The starting design was a 68-residue minibinder that laid three helices and a connecting loop against its target, the bacterial type I-F CRISPR-associated endoribonuclease Cas6/Csy4.

Starting design: SRQEEIEFAIEILRFMNDFFEANPARAYAHFAPTFNVPVLRRTVERLGDPEVTREFEKFLRLFRAAQQ

Target: MRPEHYVTIEVLGSEKGGGFPRPVLAGAILRVLHGVFRQHPGRFALALPGSLFSGLRIFAQTREDLDLLVAAVEFHPAVRDYGRIGYPRTVPLDYSGPWKRYSRYRIPTRKSDREPDGRLRRTRIERADQKNLPYFTLSSSSSGQRFRLYFEVIENAAPSMECQPDSYGFSVASRPFSLPDLP

Nonpolar residues from across the binder gathered around target Phe20, Pro21 and Val24, while the binder's loop and third helix followed target Gly18 and Gly19. Salt bridges supplemented this packing. All structures and binding effects were computed, and none was tested experimentally. Each mutant was built from and compared with the working design, the best variant up to that point.

## Mutant 1

Arginine 26, which paired with target Asp129 and contacted Asn132, Leu133 and Tyr135, was changed to glutamate. Predicted binding was essentially unchanged, and arginine stayed. Glu26 bonded to target Tyr135 and Arg148, perhaps offsetting repulsion from Asp129.

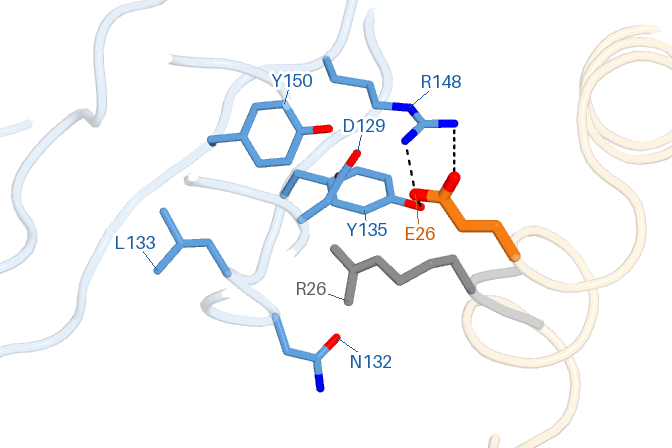
Arginine 26 (gray) to glutamate (orange), with target residues including Asp129, Tyr135 and Arg148 in blue. Only one of the repeated predictions is pictured each time, with dashes for its possible hydrogen bonds; the text counts only contacts that most of the models share.

## Mutant 2

Histidine 30 to valine was combined with threonine 43 to glutamine. His30 had rested against target Pro23, Phe53 and Tyr135, and Thr43 had hydrogen-bonded to the target's Gly18 backbone. The pair was predicted to diminish binding sharply and was dropped. The binder could not be placed reliably, and neither substitution could be blamed alone.

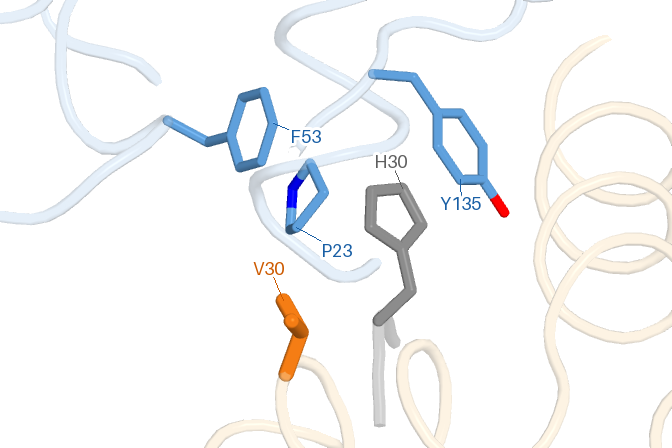
Histidine 30 to valine, with target Pro23, Phe53 and Tyr135.

## Mutant 3

Leucine 40, lying against target Gly19 and Phe20, became tyrosine. This was predicted to diminish binding greatly, so leucine remained. No dependable binding geometry emerged; the larger, more polar ring may not have fitted against the target loop.

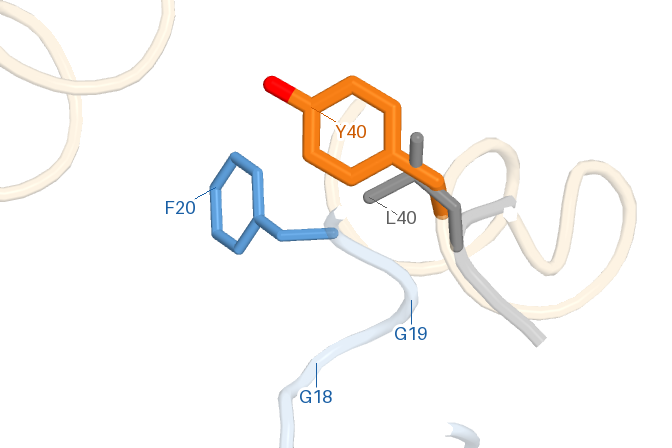
Leucine 40 to tyrosine, with target Gly18, Gly19 and Phe20.

## Mutant 4

Phenylalanine 15 to isoleucine replaced a first-helix ring that touched target Leu138, Ser139 and Arg146. The substitution was predicted to boost binding and entered the working design. Ile15 met target Val24, Thr137 and Arg146, and binder Glu4, Phe8 and Leu13 gained contacts, suggesting that a smaller side chain let the helix settle better.

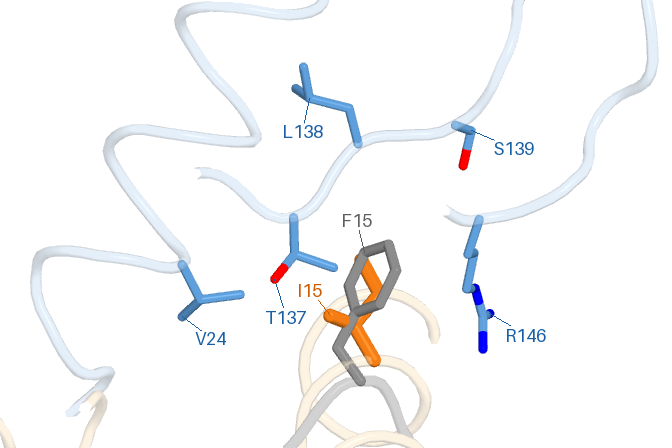
Phenylalanine 15 to isoleucine, with target Val24, Thr137, Leu138, Ser139 and Arg146.

## Mutant 5

Phenylalanine 8 to tyrosine accompanied arginine 42 to phenylalanine. Phe8 had nestled among target Phe20, Leu25, Ala28, Ala78 and Tyr82, while Arg42 had paired with target Glu15. Predicted binding diminished steeply, and both were discarded. Tyr8 shifted toward target His76, Pro77 and Ala78, hydrogen-bonding to His76, and Phe42 found no stable partner. The hydroxyl may have been unsuited to the nonpolar pocket, although this mutant did not separate the two effects.

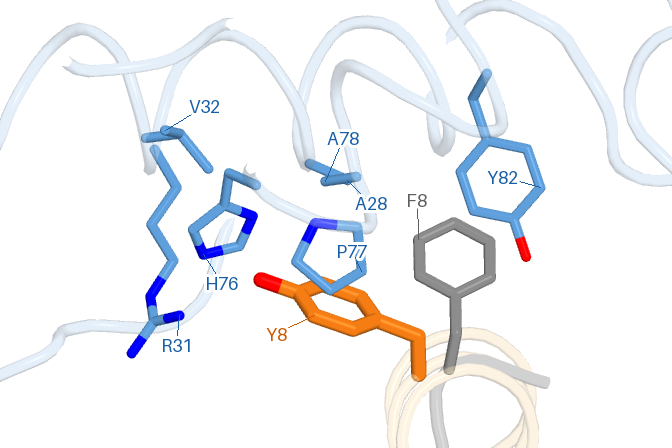
Phenylalanine 8 to tyrosine, with target residues including Ala28, His76, Pro77 and Tyr82.

## Mutant 6

Histidine 30 to tyrosine was paired with phenylalanine 35 to leucine. His30 had touched target Pro23, Phe53 and Tyr135, bonding to the Tyr135 backbone; Phe35 had touched target Pro21. Modeled binding held level, and neither was adopted. Tyr30 preserved the hydrogen bond and similar packing, and Leu35 still reached Pro21.

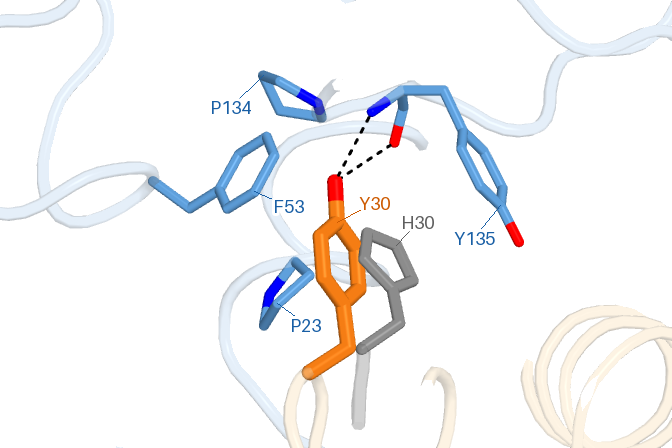
Histidine 30 to tyrosine, with target Pro23, Phe53, Pro134 and Tyr135.

## Mutant 7

This mutant carried phenylalanine 19 to glutamine and valine 39 to arginine. Phe19 had covered target Tyr135, Thr137 and Arg148, and Val39 target Glu15, Gly18 and Gly19. Little change in binding was predicted, so both were set aside. Gln19 hydrogen-bonded to Tyr135 and Thr137, and Arg39 formed a salt bridge with Glu15, but lost packing along the binder's first helix may have canceled any gain.

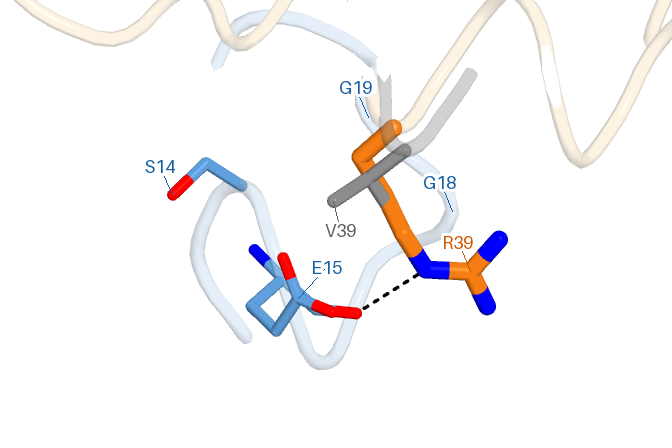
Valine 39 to arginine, with target Ser14, Glu15, Gly18 and Gly19.

## Mutant 8

Isoleucine 12 to glycine removed a side chain that leaned on target Phe20 and Val24. The predicted effect on binding was negligible, and the working design stood. Gly12 made scant contact, but binder Ala9 and Met16 now met Phe20, possibly compensating.

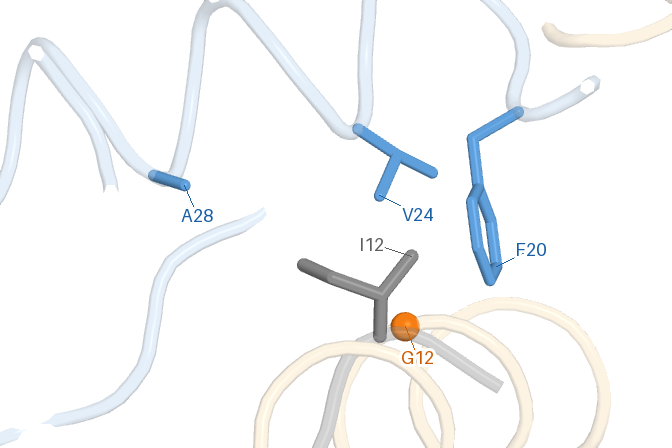
Isoleucine 12 to glycine, with target Phe20, Val24 and Ala28.

## Mutant 9

Histidine 30, which contacted target Pro23, Phe53 and Tyr135, was changed to methionine. The mutant was predicted to diminish binding and was not kept. Met30 had the same neighbors but lacked histidine's hydrogen bond to the Tyr135 backbone. Since tyrosine had kept that bond, a ring able to hydrogen-bond appeared to suit this site.

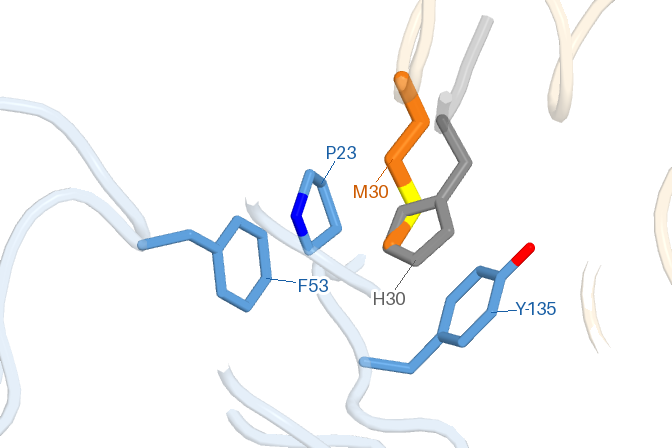
Histidine 30 to methionine, with target Pro23, Phe53 and Tyr135.

## Mutant 10

Aspartate 18, the salt-bridge partner of target Arg146, was lengthened to glutamate. Computed binding stayed about the same, and aspartate was retained. Glu18 maintained the bridge, suggesting that either acid could reach the flexible arginine.

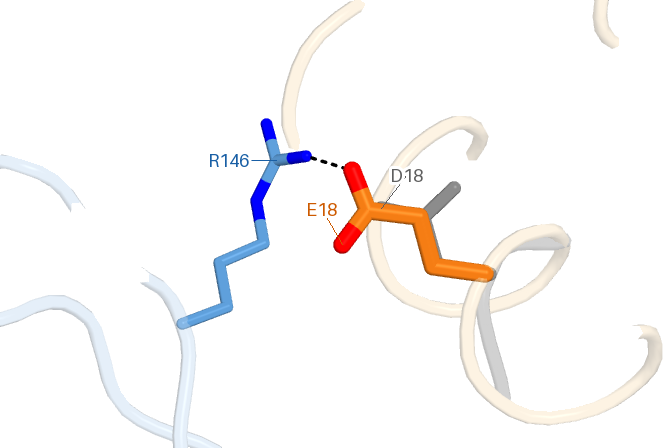
Aspartate 18 to glutamate, with target Arg146.

## Mutant 11

Isoleucine 15, in contact with target Val24, Thr137 and Arg146, became glutamine. No clear shift in binding was predicted, leaving isoleucine in place. Gln15 hydrogen-bonded to Thr137, which may have repaid the lost nonpolar packing.

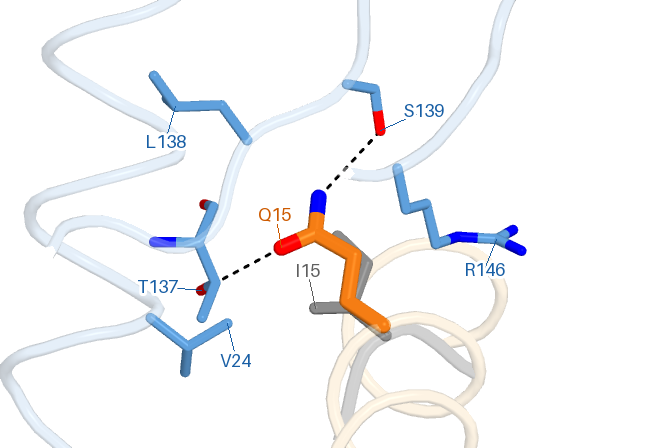
Isoleucine 15 to glutamine, with target residues including Val24, Thr137 and Arg146.

## Mutant 12

Phenylalanine 19 to alanine took away the ring beside target Tyr135, Thr137 and Arg148. This was predicted to boost binding, and Ala19 joined Ile15 in the working design. Alanine only grazed Tyr135 and Arg148, and some first-helix packing disappeared, so the contacts did not explain the gain.

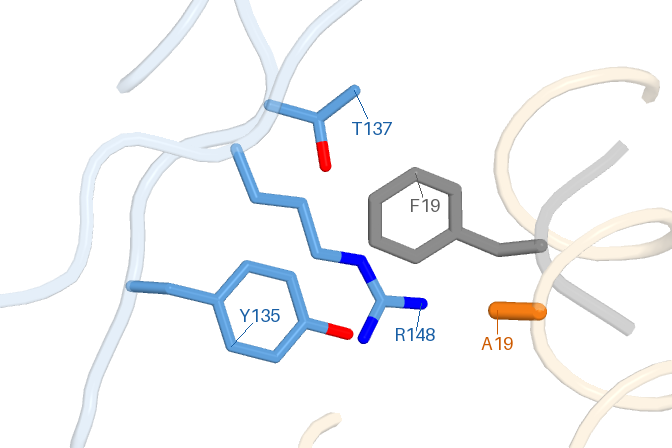
Phenylalanine 19 to alanine, with target Tyr135, Thr137 and Arg148.

## Mutant 13

Arginine 42 to phenylalanine was tried alone, replacing the partner of target Glu15. Binding was predicted to be much the same, and arginine stayed. Phe42 made no persistent target contact, so the salt bridge seemed dispensable. This implicated Tyr8 in the outcome of mutant 5, though position 19 had since changed.

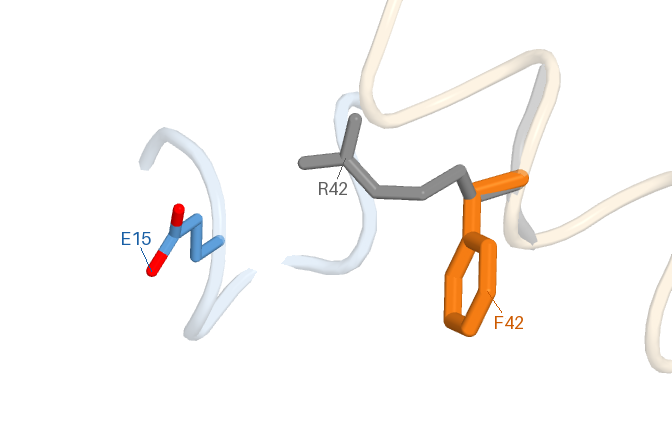
Arginine 42 to phenylalanine, with target Glu15.

## Mutant 14

Alanine 9, which only brushed target Phe20, was enlarged to leucine. Predicted binding diminished, and the substitution was dropped. Leu9 packed against Phe20, but binder Thr43 lost its hydrogen bond to the target's Gly18 backbone. The added bulk may have disturbed the fit of that target loop.

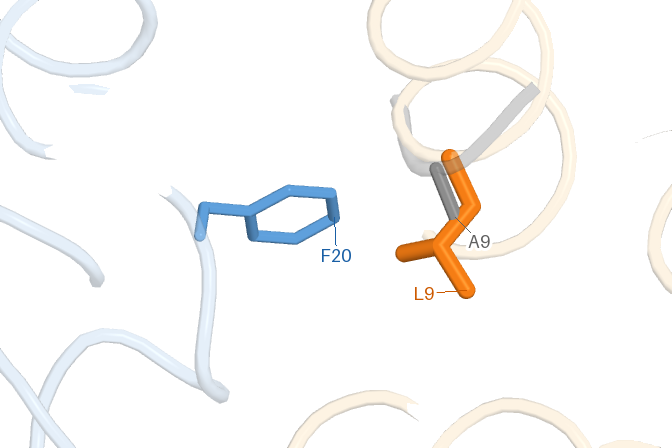
Alanine 9 to leucine, with target Phe20.

## Mutant 15

Isoleucine 12 to glycine was combined with phenylalanine 35 to leucine. Ile12 had contacted target Phe20 and Val24, and Phe35 target Pro21. Together they were predicted to boost binding, and both were carried forward. Gly12 scarcely reached the target, Leu35 held Pro21, binder Ala9 met Phe20, and binder Glu11 paired with target Arg146. Less bulk may have eased the fit, but each substitution had appeared in a neutral mutant before Ala19 was adopted, and neither could be credited alone.

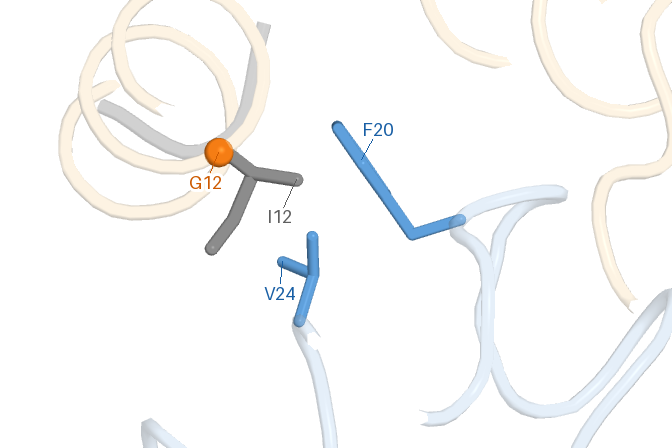
Isoleucine 12 to glycine, with target Phe20 and Val24.

## Mutant 16

Glutamate 4 to tryptophan came with arginine 26 to proline. Glu4 had engaged target Pro77 and Arg80, and Arg26 target Asp129, Asn132, Leu133 and Tyr135. Predicted binding hardly moved, and neither was retained. Both salt bridges vanished and Pro26 touched only Asp129, but Trp4 spread over target Pro77, Ala78 and Tyr82, perhaps making up the difference.

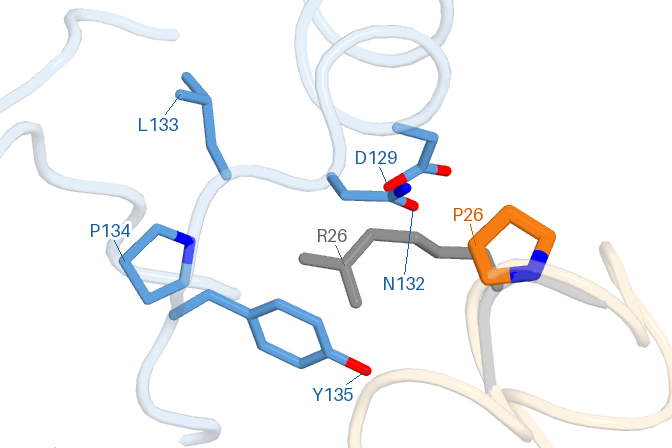
Arginine 26 to proline, with target residues including Asp129, Asn132 and Tyr135.

## Mutant 17

Leucine 13, next to target Phe20, was changed to methionine. The substitution was predicted to be neutral for binding and was not adopted. Met13 kept the contact, as might be expected of a similarly sized nonpolar residue.

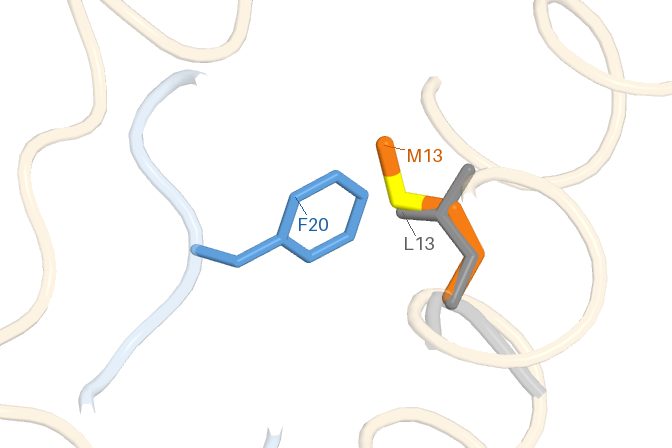
Leucine 13 to methionine, with target Phe20.

## Mutant 18

Leucine 13 to phenylalanine altered the same contact with target Phe20. Modeled binding was again comparable, and leucine remained. Phe13 also lay against Phe20, with no apparent advantage from pairing two aromatic rings.

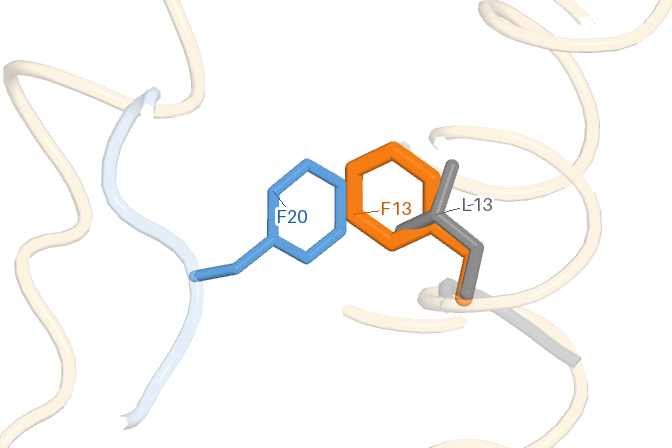
Leucine 13 to phenylalanine, with target Phe20.

## The resulting design and the target's preferences

Mutant 15 was the best overall, differing from the start by Gly12, Ile15, Ala19 and Leu35. These substitutions together were predicted to boost binding greatly, and the interface was modeled with confidence.

Final design: SRQEEIEFAIEGLRIMNDAFEANPARAYAHFAPTLNVPVLRRTVERLGDPEVTREFEKFLRLFRAAQQ

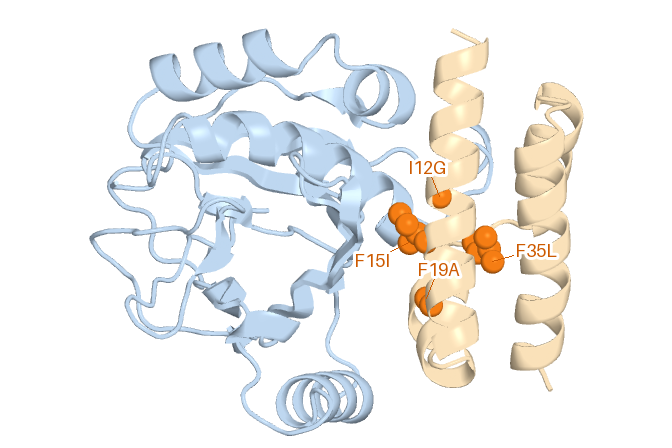
The final complex, with the target in pale blue, the binder in pale orange and side chains that differ from the start as orange spheres.

The predictions favored a nonpolar but uncrowded surface around target Phe20, Pro21 and Val24, supplied by binder Phe8, Ala9, Leu13, Met16, Phe31, Leu35 and Leu40, with glycine at position 12. Binder Thr34, Asn36 and Thr43 hydrogen-bonded to the nearby target backbone. At binder position 30, the models favored a ring that could also bond to the backbone of target Tyr135. Facing the target's strands, they preferred isoleucine or glutamine to phenylalanine at position 15, and alanine at position 19.

Binder Glu4, Glu11, Asp18, Arg26 and Arg42 provided complementary charges, although those varied proved replaceable in at least one mutant, and position 13 accepted several nonpolar side chains. The predictions argued against tyrosine at binder position 40 and probably at position 8, leucine at position 9, methionine at position 30, and the combination of Val30 with Gln43.